# A minibinder against a DtxR-family repressor

The target was an iron (metal) dependent repressor of the DtxR family from Butyrivibrio, possibly a single domain of it.

Target sequence: MALQESGEMYLETIYVLSQTHTNVRAIDIGEELGYSRPSVSRAMHLLKDEGLIKIDEYGFVKLSEAGAVLAKRIYERHTVLTDVLMDLGVDEKTASEDACRIEHYISDTTFDAIKAHRAKYGNK

Starting minibinder, 88 residues: SLTIRDVEVLELDKERRIGYASLTAEHDGKEYIAEGAAVLRGDEWIVPYISIYDAATGDEDLSALPSMSDDLLERIFDALSDKLNAAN

This is the structural model for those sequences.
């Protein structure tokens, strides 16, 4: 399943919002990302057509099983990269912001290597 | 160019927080139906998401959203929410 980095941002955002909201709607996603209504509508329709989200008649957005797998993976990238940057001495706010900039652009190969390196050397 | 007509409230129940509207849009010689479920914030209906359908087939037309500019799409969003708020 080939997903653009913008689609990954939407899936991750839906996942994160679902942790604190009983129901997630397009307005919540757009506000979190700072994106326009046309951009959100275009992205949601693409994700729905790809089977990664469902949107009901009341506008409530849910991740599908496939969408949840991708969202969790992207979220793991965020947390691991944030932790790695903090291990290097970067403050939490900067580390989180920079992790966001990186997490959608690196390959799985590179991420897996980073994660393995941290597991070997970073826990002390 | 965008022509908007037949803006309708399909469902409006403020107590149940249900708002739904549709309109007909003509863009570059093609006719569409746009529909949106609204969110009630305070006393204002806001339409944050729309679906667009080919008016002739009734099928959802994913190409319509990329083919229209942001400004044209915002006019569709506003027409839907304005109609809901006027009916409020």
């Amino acid at each position: 399943m080939a997903l653009q980095e913008s689609g990954e941002m939407y899936l991750e955002t839906i996942y994160v919002l679902s942790q604190t909201h009983t129901n997630v709607r397009a307005i919540d996603i757009g506000e979190e990302l700072g994106y326009s209504r046309p951009s959100v509508s275009r992205a949601m329709h693409l994700l729905k057509d790809e089977g990664l989200i469902k949107i009901d008649e009341y506008g409530f957005v849910k991740l599908s099983e496939a969408g949840a797998v991708l969202a969790k993976r992207i979220y793991e990238r965020h947390t691991v990269l944030t932790d790695v940057l903090m291990d290097l001495g970067v403050d939490e706010k900067t580390a989180s912001e920079d992790a966001c900039r990186i997490e959608h652009y690196i390959s799985d190969t590179t991420f897996d290597a980073i994660k393995a390196h941290r597991a070997k050397y970073g826990n002390k | 160019s965008l022509t908007i007509r037949d803006v309708e409230v399909l469902e409006l129940d403020k107590e149940r927080r249900i708002g739904y509207a549709s309109l007909t849009a003509e863009h570059d010689g093609k006719e569409y139906i746009a529909e949106g479920a609204a969110v009630l914030r305070g006393d204002e209906w806001i339409v944050p998401y729309i679906s667009i359908y080919d008016a002739a087939t009734g099928d959802e037309d994913l190409s319509a959203l990329p083919s229209m500019s942001d400004d044209l799409l915002e006019r569709i969003f506003d027409a839907l929410s304005d109609k809901l708020n006027a009916a409020n």

The site centred on a target helix bearing Arg37, Pro38, Ser41, Arg42, His45 and Lys48. Beside it lay a patch formed by target Arg25, Ala26, Ile27 and Glu31, and a loop carrying Glu57 and Tyr58. The binder faced these surfaces with three strands and two helices.

All structures and binding outcomes described here were computed, not measured. Each mutant was compared with the parent sequence, meaning the best design up to that point, and every substitution was in the binder.

## The binder's second helix and nearby loops

Phe77Pro was predicted to destabilize the complex severely. In the parent, this phenylalanine of the second helix rested against target Arg37 and Pro38, whereas the mutant could not be placed reliably on the target. Proline removes the aromatic ring and also lacks the backbone NH that a helix uses for hydrogen bonding, so either loss could have contributed.

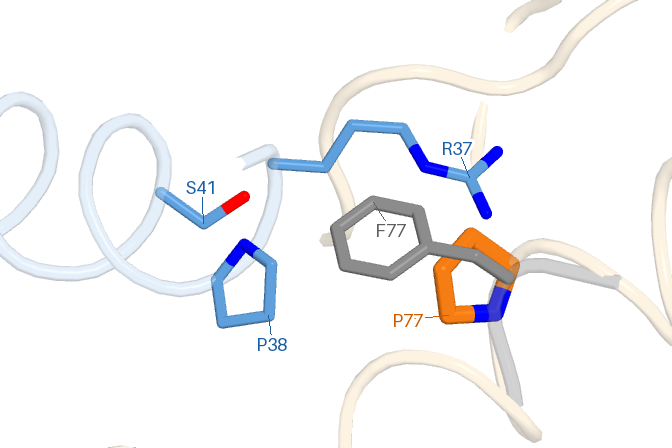
Phe77Pro overlaid on the parent's pose, with the old side chain in gray, the new one in orange, and target Arg37, Pro38 and Ser41 in blue. In every panel, a dashed line is a polar contact in that particular model; the text goes by what most predictions agree on, which may be fewer bonds.

The double mutant Ser69Gln and Glu74Ser underperformed badly in silico. Binder Ser69, in a loop, had only grazed target Arg42, while Glu74 in the second helix had formed a salt bridge with target Arg37 and lain against Pro38. Losing that charge pair was a plausible cause, but the mutant had no dependable pose and the substitutions were not tested separately.

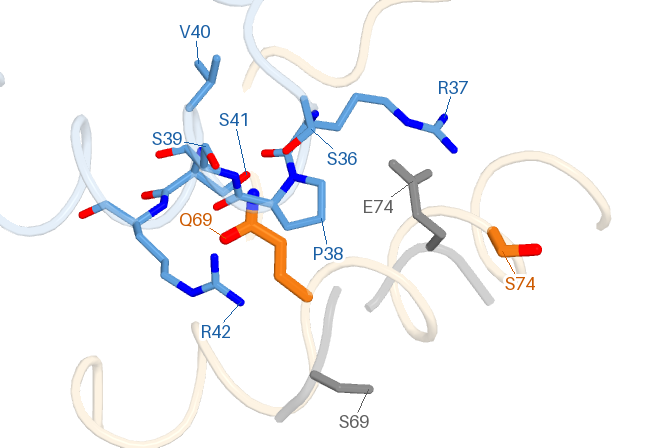
Ser69Gln and Glu74Ser superimposed on the parent's pose, beside target Ser36 through Arg42.

Glu60Leu was computed to be roughly neutral. This loop glutamate had made a hydrogen bond to target His45 and a salt bridge to Lys48. Leucine gave up both but still touched His45, and binder Ala37 gained contact with target Tyr58. The polar interactions may have been worth little, as is common where water competes for them.

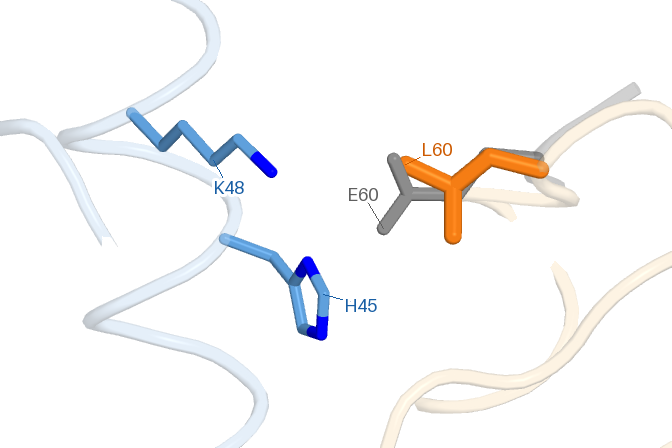
Glu60Leu with target His45 and Lys48.

Phe77Tyr was computed to be unfavorable. Tyrosine added only a hydroxyl to the ring that had covered target Arg37 and Pro38, yet no trustworthy binding arrangement emerged. The position may have had little room for a polar group, although the uncertain structure could not confirm this.

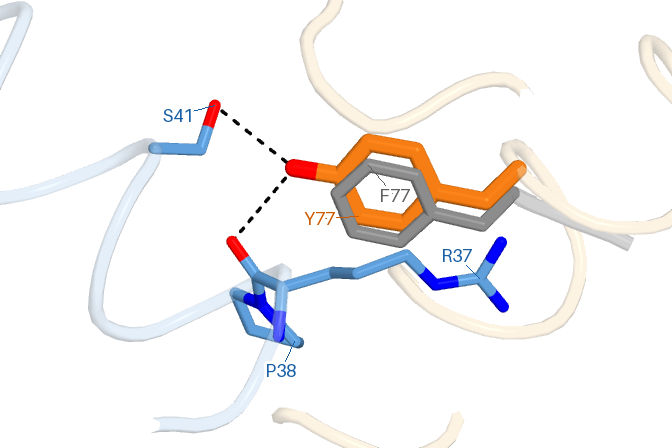
Phe77Tyr near target Arg37, Pro38 and Ser41.

## The binder's sheet

Thr24Leu, in the third strand, left predicted stability about where it was. Neither side chain made a lasting contact with the target, which probably explained the indifference. A backbone hydrogen bond appeared between binder Ala38 and target Arg25 without evident benefit, and the parent sequence was retained.

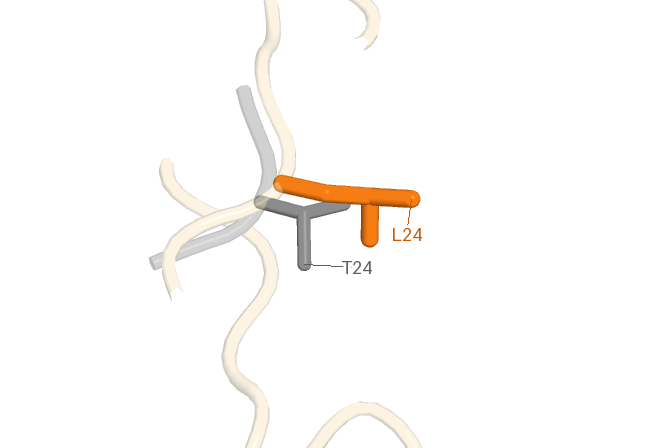
Thr24Leu, with no target residue near enough to be shown.

Ile50His, in the fifth strand, underperformed in silico. The backbone of Ile50 had hydrogen-bonded to target Ser41, and the mutant's placement was uncertain. A β-branched, nonpolar residue suits a strand, so histidine may have disturbed the local structure that presented this backbone to the target.

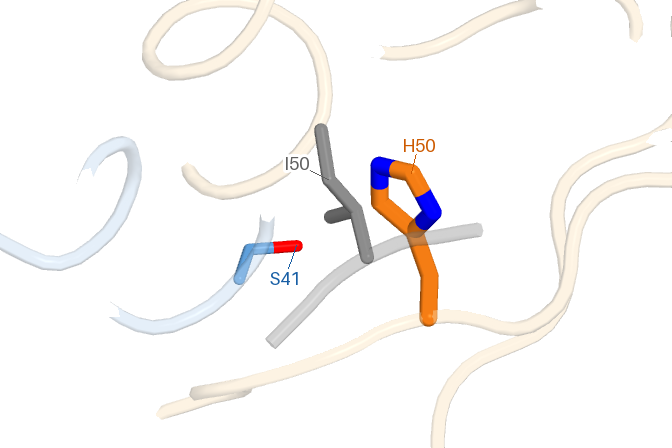
Ile50His beside target Ser41.

## Along the target helix

Pro66Asn, in the binder's first helix, was predicted to stabilize the complex greatly and became part of the parent sequence. Both residues only brushed target Arg42, but binder Ser51 gained a hydrogen bond to target His45. The contacts at position 66 did not explain so large an effect. Releasing proline's constraint on the backbone may have let neighbouring segments settle more comfortably.

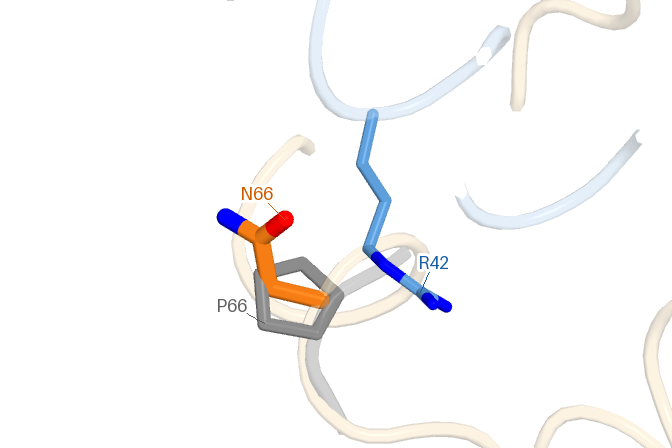
Pro66Asn next to target Arg42.

Asp70Arg, in the second helix, was computed to be highly unfavorable. Aspartate had formed a salt bridge with target Arg42. Arginine kept the contact with target Pro38 and reached Ser36, but the bridge was gone, as were contacts from binder Tyr49 to target Ala26 and from binder Leu62 to target Asp49. A positive charge probably suited this arginine-rich surface poorly.

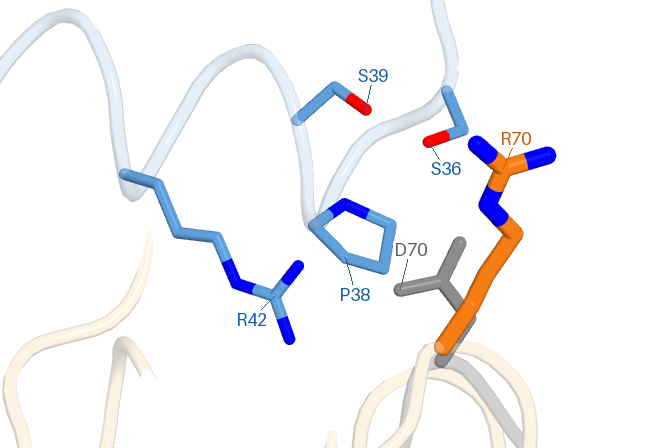
Asp70Arg among target Ser36, Pro38, Ser39 and Arg42.

With Phe77Glu, the mutant underperformed by a wide margin in silico. Glutamate still touched target Arg37 and Pro38 and even formed a salt bridge with Arg37. However, binder Glu74 lost its own bridge to that arginine, and binder Leu65 lost contact with target Ser41. The mutant seemed to have exchanged one charge pair for another while giving up a broad nonpolar surface.

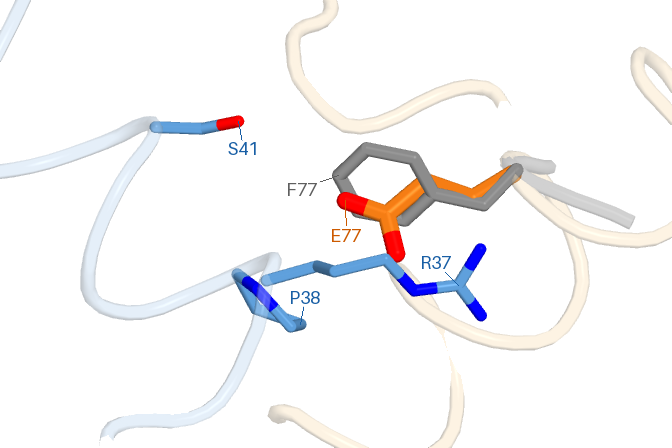
Phe77Glu with target Arg37, Pro38 and Ser41.

Leu62Ser, in the first helix, performed much like the parent in silico and was not kept. Leucine had lain against target His45 and Asp49. Serine contacted only His45 and hydrogen-bonded to it, while binder Ser51 lost its bond to the same histidine, so the changes may have cancelled.

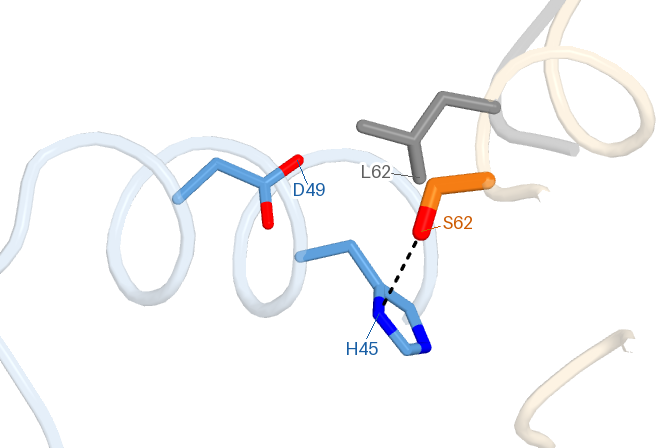
Leu62Ser beside target His45 and Asp49.

## Around target Ile27 and Pro38

Together, Val39Gln and Leu73Phe were predicted to destabilize the complex strongly. In the fourth strand, Gln39 preserved valine's contacts with target Arg25 and Ile27 and added hydrogen bonds to the target backbone at Ile27 and Gly59. In the second helix, Phe73 kept target Pro38 and also reached Arg42, while the backbone of binder Leu40 bonded to target Arg25.

Against these gains, binder Tyr49 lost contact with target Ala26, and binder Ile50 and Ser51 lost their hydrogen bonds to target Ser41 and His45, respectively. The larger side chains may have displaced the fifth strand, though neither could be blamed individually.

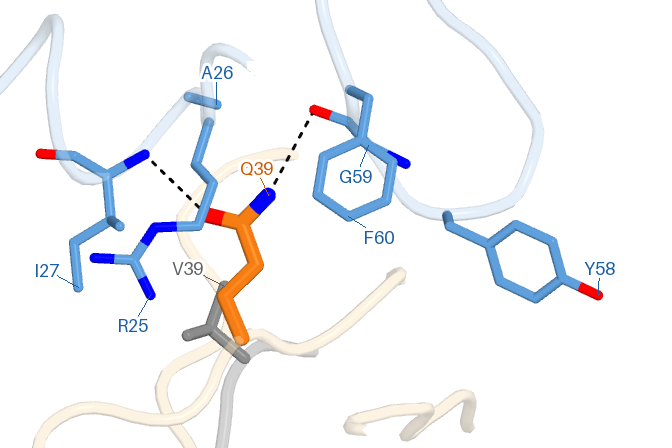
Val39Gln with target Arg25 to Ile27 and Tyr58 to Phe60.

The pair Asn66Gln and Phe77His was computed to be unfavorable. Gln66 reached further than asparagine, touching target Arg42 and Leu46 and bonding to the Arg42 backbone. His77 stayed on target Arg37 and hydrogen-bonded to Ser41 but left Pro38, and binder Val47 lost its backbone bond to target Arg37. This fitted a preference for phenylalanine at position 77, although Gln66 could also have contributed.

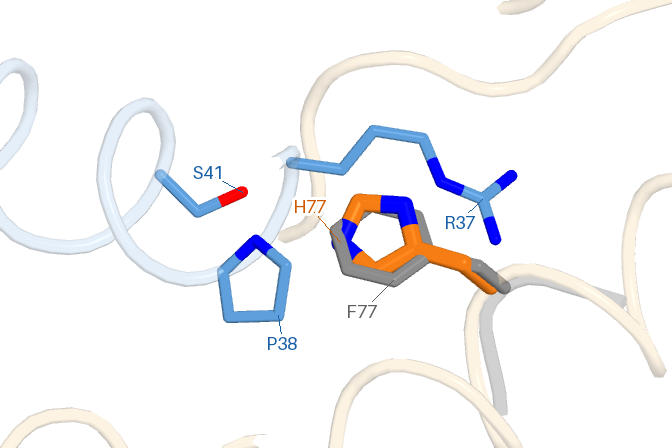
Phe77His near target Arg37, Pro38 and Ser41.

Arg41Asn, in the binder's fourth strand, underperformed in silico. Arginine had lain along target Ile27 and formed a salt bridge with Glu31, whereas asparagine made no persistent contact. The shorter, neutral side chain apparently lacked the reach and charge to serve either partner.

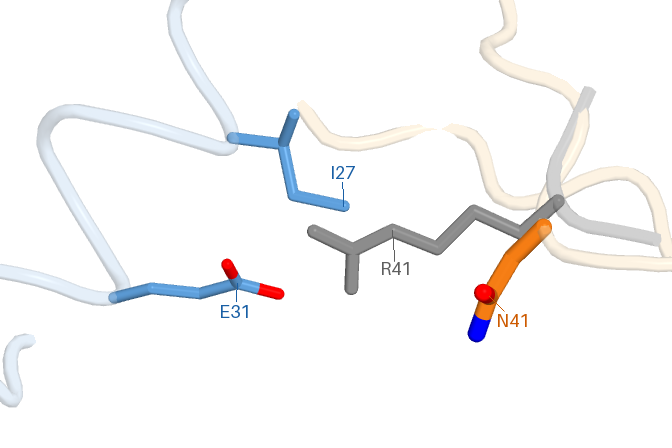
Arg41Asn with target Ile27 and Glu31.

## The target's Tyr58 loop and the His45 face

Tyr20Arg, in the third strand, outperformed the parent sequence in silico and was carried forward. Tyrosine had no consistent contact with the target, but arginine lay against target Glu57 and Tyr58. Binder Glu11 also gained packing and a hydrogen bond with Tyr58, and binder Ile18 reached target Phe60. A long, flexible, positive side chain plausibly suited this acidic and aromatic loop, although no salt bridge was seen.

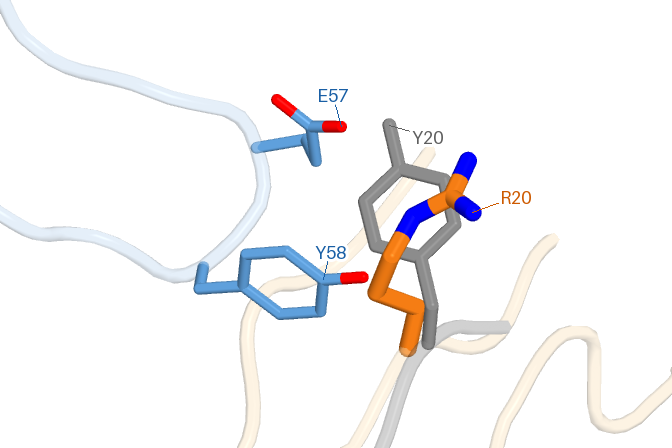
Tyr20Arg beside target Glu57 and Tyr58.

Combining Tyr49Val with Phe77Gln was predicted to destabilize the complex substantially. From the fifth strand, Tyr49 had spanned target Ala26, Ser41, Met44, His45 and Ile55 and hydrogen-bonded to His45. Valine reached only Ala26, and Gln77 kept target Arg37 but lost Pro38. Binder Val47 also lost its backbone bond to target Arg37, and binder Ile18 left target Phe60. Removing both rings probably stripped away too much packing, but their shares could not be separated.

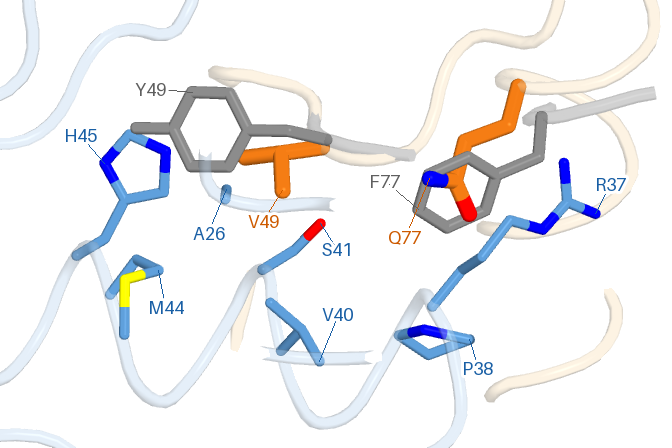
Tyr49Val and Phe77Gln with target residues including Ala26, Arg37, Pro38, Ser41, Met44 and His45.

Leu62Ser, now made in the parent containing Arg20, was again computed to be about neutral. Serine touched target His45, this time without a hydrogen bond, and lacked leucine's contact with target Asp49. Leucine stayed in the parent, but its bulk appeared dispensable.

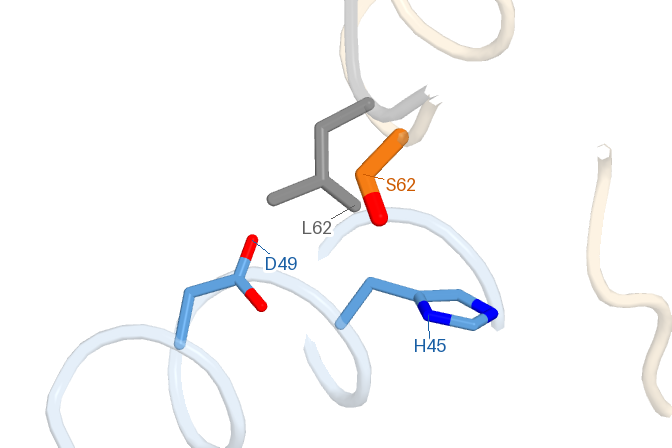
Leu62Ser with target His45 and Asp49.

Ile18Leu, in the third strand, made no appreciable difference to predicted stability and was not adopted. Both isomers rested on target Tyr58 and Phe60, suggesting that either nonpolar shape would serve. Elsewhere, binder Arg41 was no longer close to the like charge of target Arg25, and binder Leu65 lost contact with target Ser41.

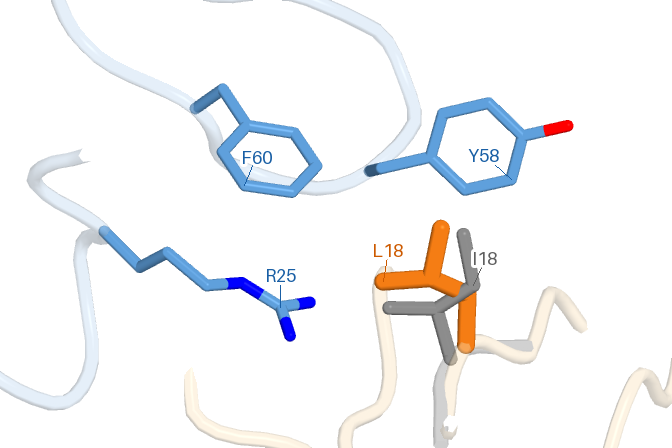
Ile18Leu near target Arg25, Tyr58 and Phe60.

## Target Arg25 and the adjoining backbone

Ala37Ser with Pro48Asp was computed to be favorable, and both entered the parent sequence. In the fourth strand, Ser37 touched target Tyr58 as alanine had. In the fifth, Pro48 had simply rested on target Ile27, whereas aspartate formed a salt bridge with target Arg25 and lay against Ala26 and Ile27, hydrogen-bonding to their backbone. A carboxylate suits such a spot because the first turn of a helix exposes unpaired NH groups.

Hydrogen bonds also appeared from binder Arg20 to the target Glu57 backbone, from the binder Ala38 backbone to target Arg25, and from binder Tyr49 to target Lys48. Binder Glu11 and Ile18 lost target Tyr58 and Phe60, respectively. The local contacts changed most at position 48, but the gain belonged to the pair.

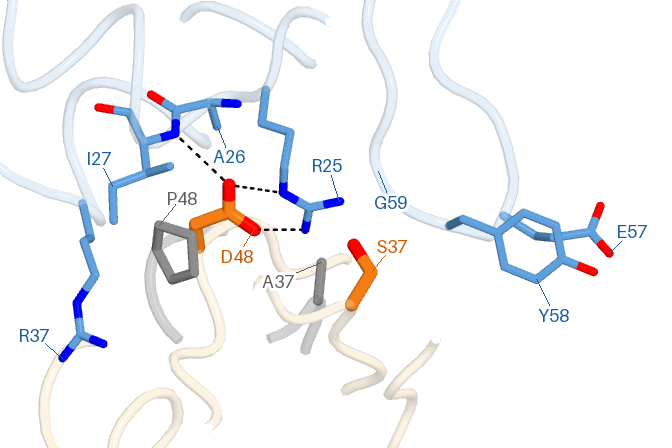
Ala37Ser and Pro48Asp with target Arg25 to Ile27, Arg37, and Glu57 to Gly59.

Asp48Leu underperformed heavily in silico. Leucine touched target Ile27 and Arg37 but could form neither the salt bridge nor the bonds to the target backbone. The hydrogen bonds just gained by binder Arg20, Ala38 and Tyr49 also vanished, and restored contacts such as binder Glu11 with target Tyr58 did not compensate. Because Ser37 remained, this mutant isolated a preference for aspartate over leucine, probably reflecting those polar interactions.

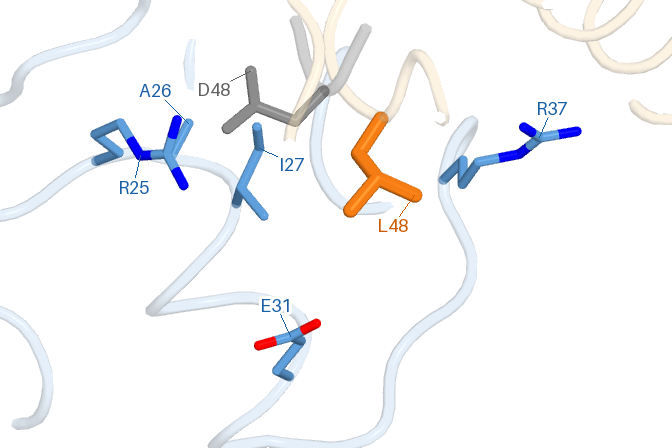
Asp48Leu among target Arg25, Ala26, Ile27, Glu31 and Arg37.

## The whole interface

The best design of the series carried Tyr20Arg, Ala37Ser, Pro48Asp and Pro66Asn. It far outperformed the starting design in silico, and its interface was modelled with confidence.

Its sequence: SLTIRDVEVLELDKERRIGRASLTAEHDGKEYIAEGSAVLRGDEWIVDYISIYDAATGDEDLSALNSMSDDLLERIFDALSDKLNAAN

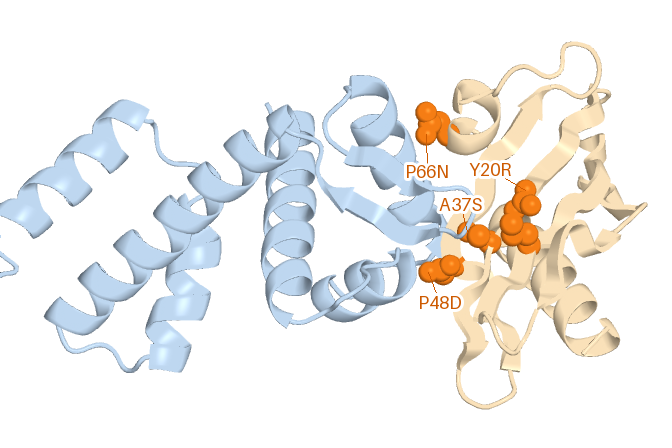
The whole final complex, with the target in pale blue, the binder in pale orange, and side chains that differ from the start as orange spheres.

Along the target helix, the predictions favored a nonpolar aromatic ring accompanied by acidic residues. Binder Phe77 covered target Arg37 and Pro38, and every mutant that replaced it fared worse, even with tyrosine. Binder Asp70 paired with target Arg42, and binder Glu74 and Asp78 with target Arg37, though only Asp70 was tested alone. In the binder's first helix, asparagine was strongly preferred to proline at position 66.

Across the binder's sheet, the predictions favored aspartate at 48 for target Arg25 and the adjoining backbone, arginine at 41 for target Ile27 and Glu31, and arginine at 20 for the target's Tyr58 loop. They also supported keeping isoleucine at 50 and, less directly, a large aromatic residue at 49. Binder positions 18, 24, 60 and 62 tolerated the substitutions tried.

The changes to avoid, according to the predictions, were proline or polar groups at binder position 77, a positive charge at 70, leucine at 48 and a short neutral side chain at 41. Added contacts were no guarantee of better predicted binding, particularly when the fifth strand lost its backbone hydrogen bonds to the target.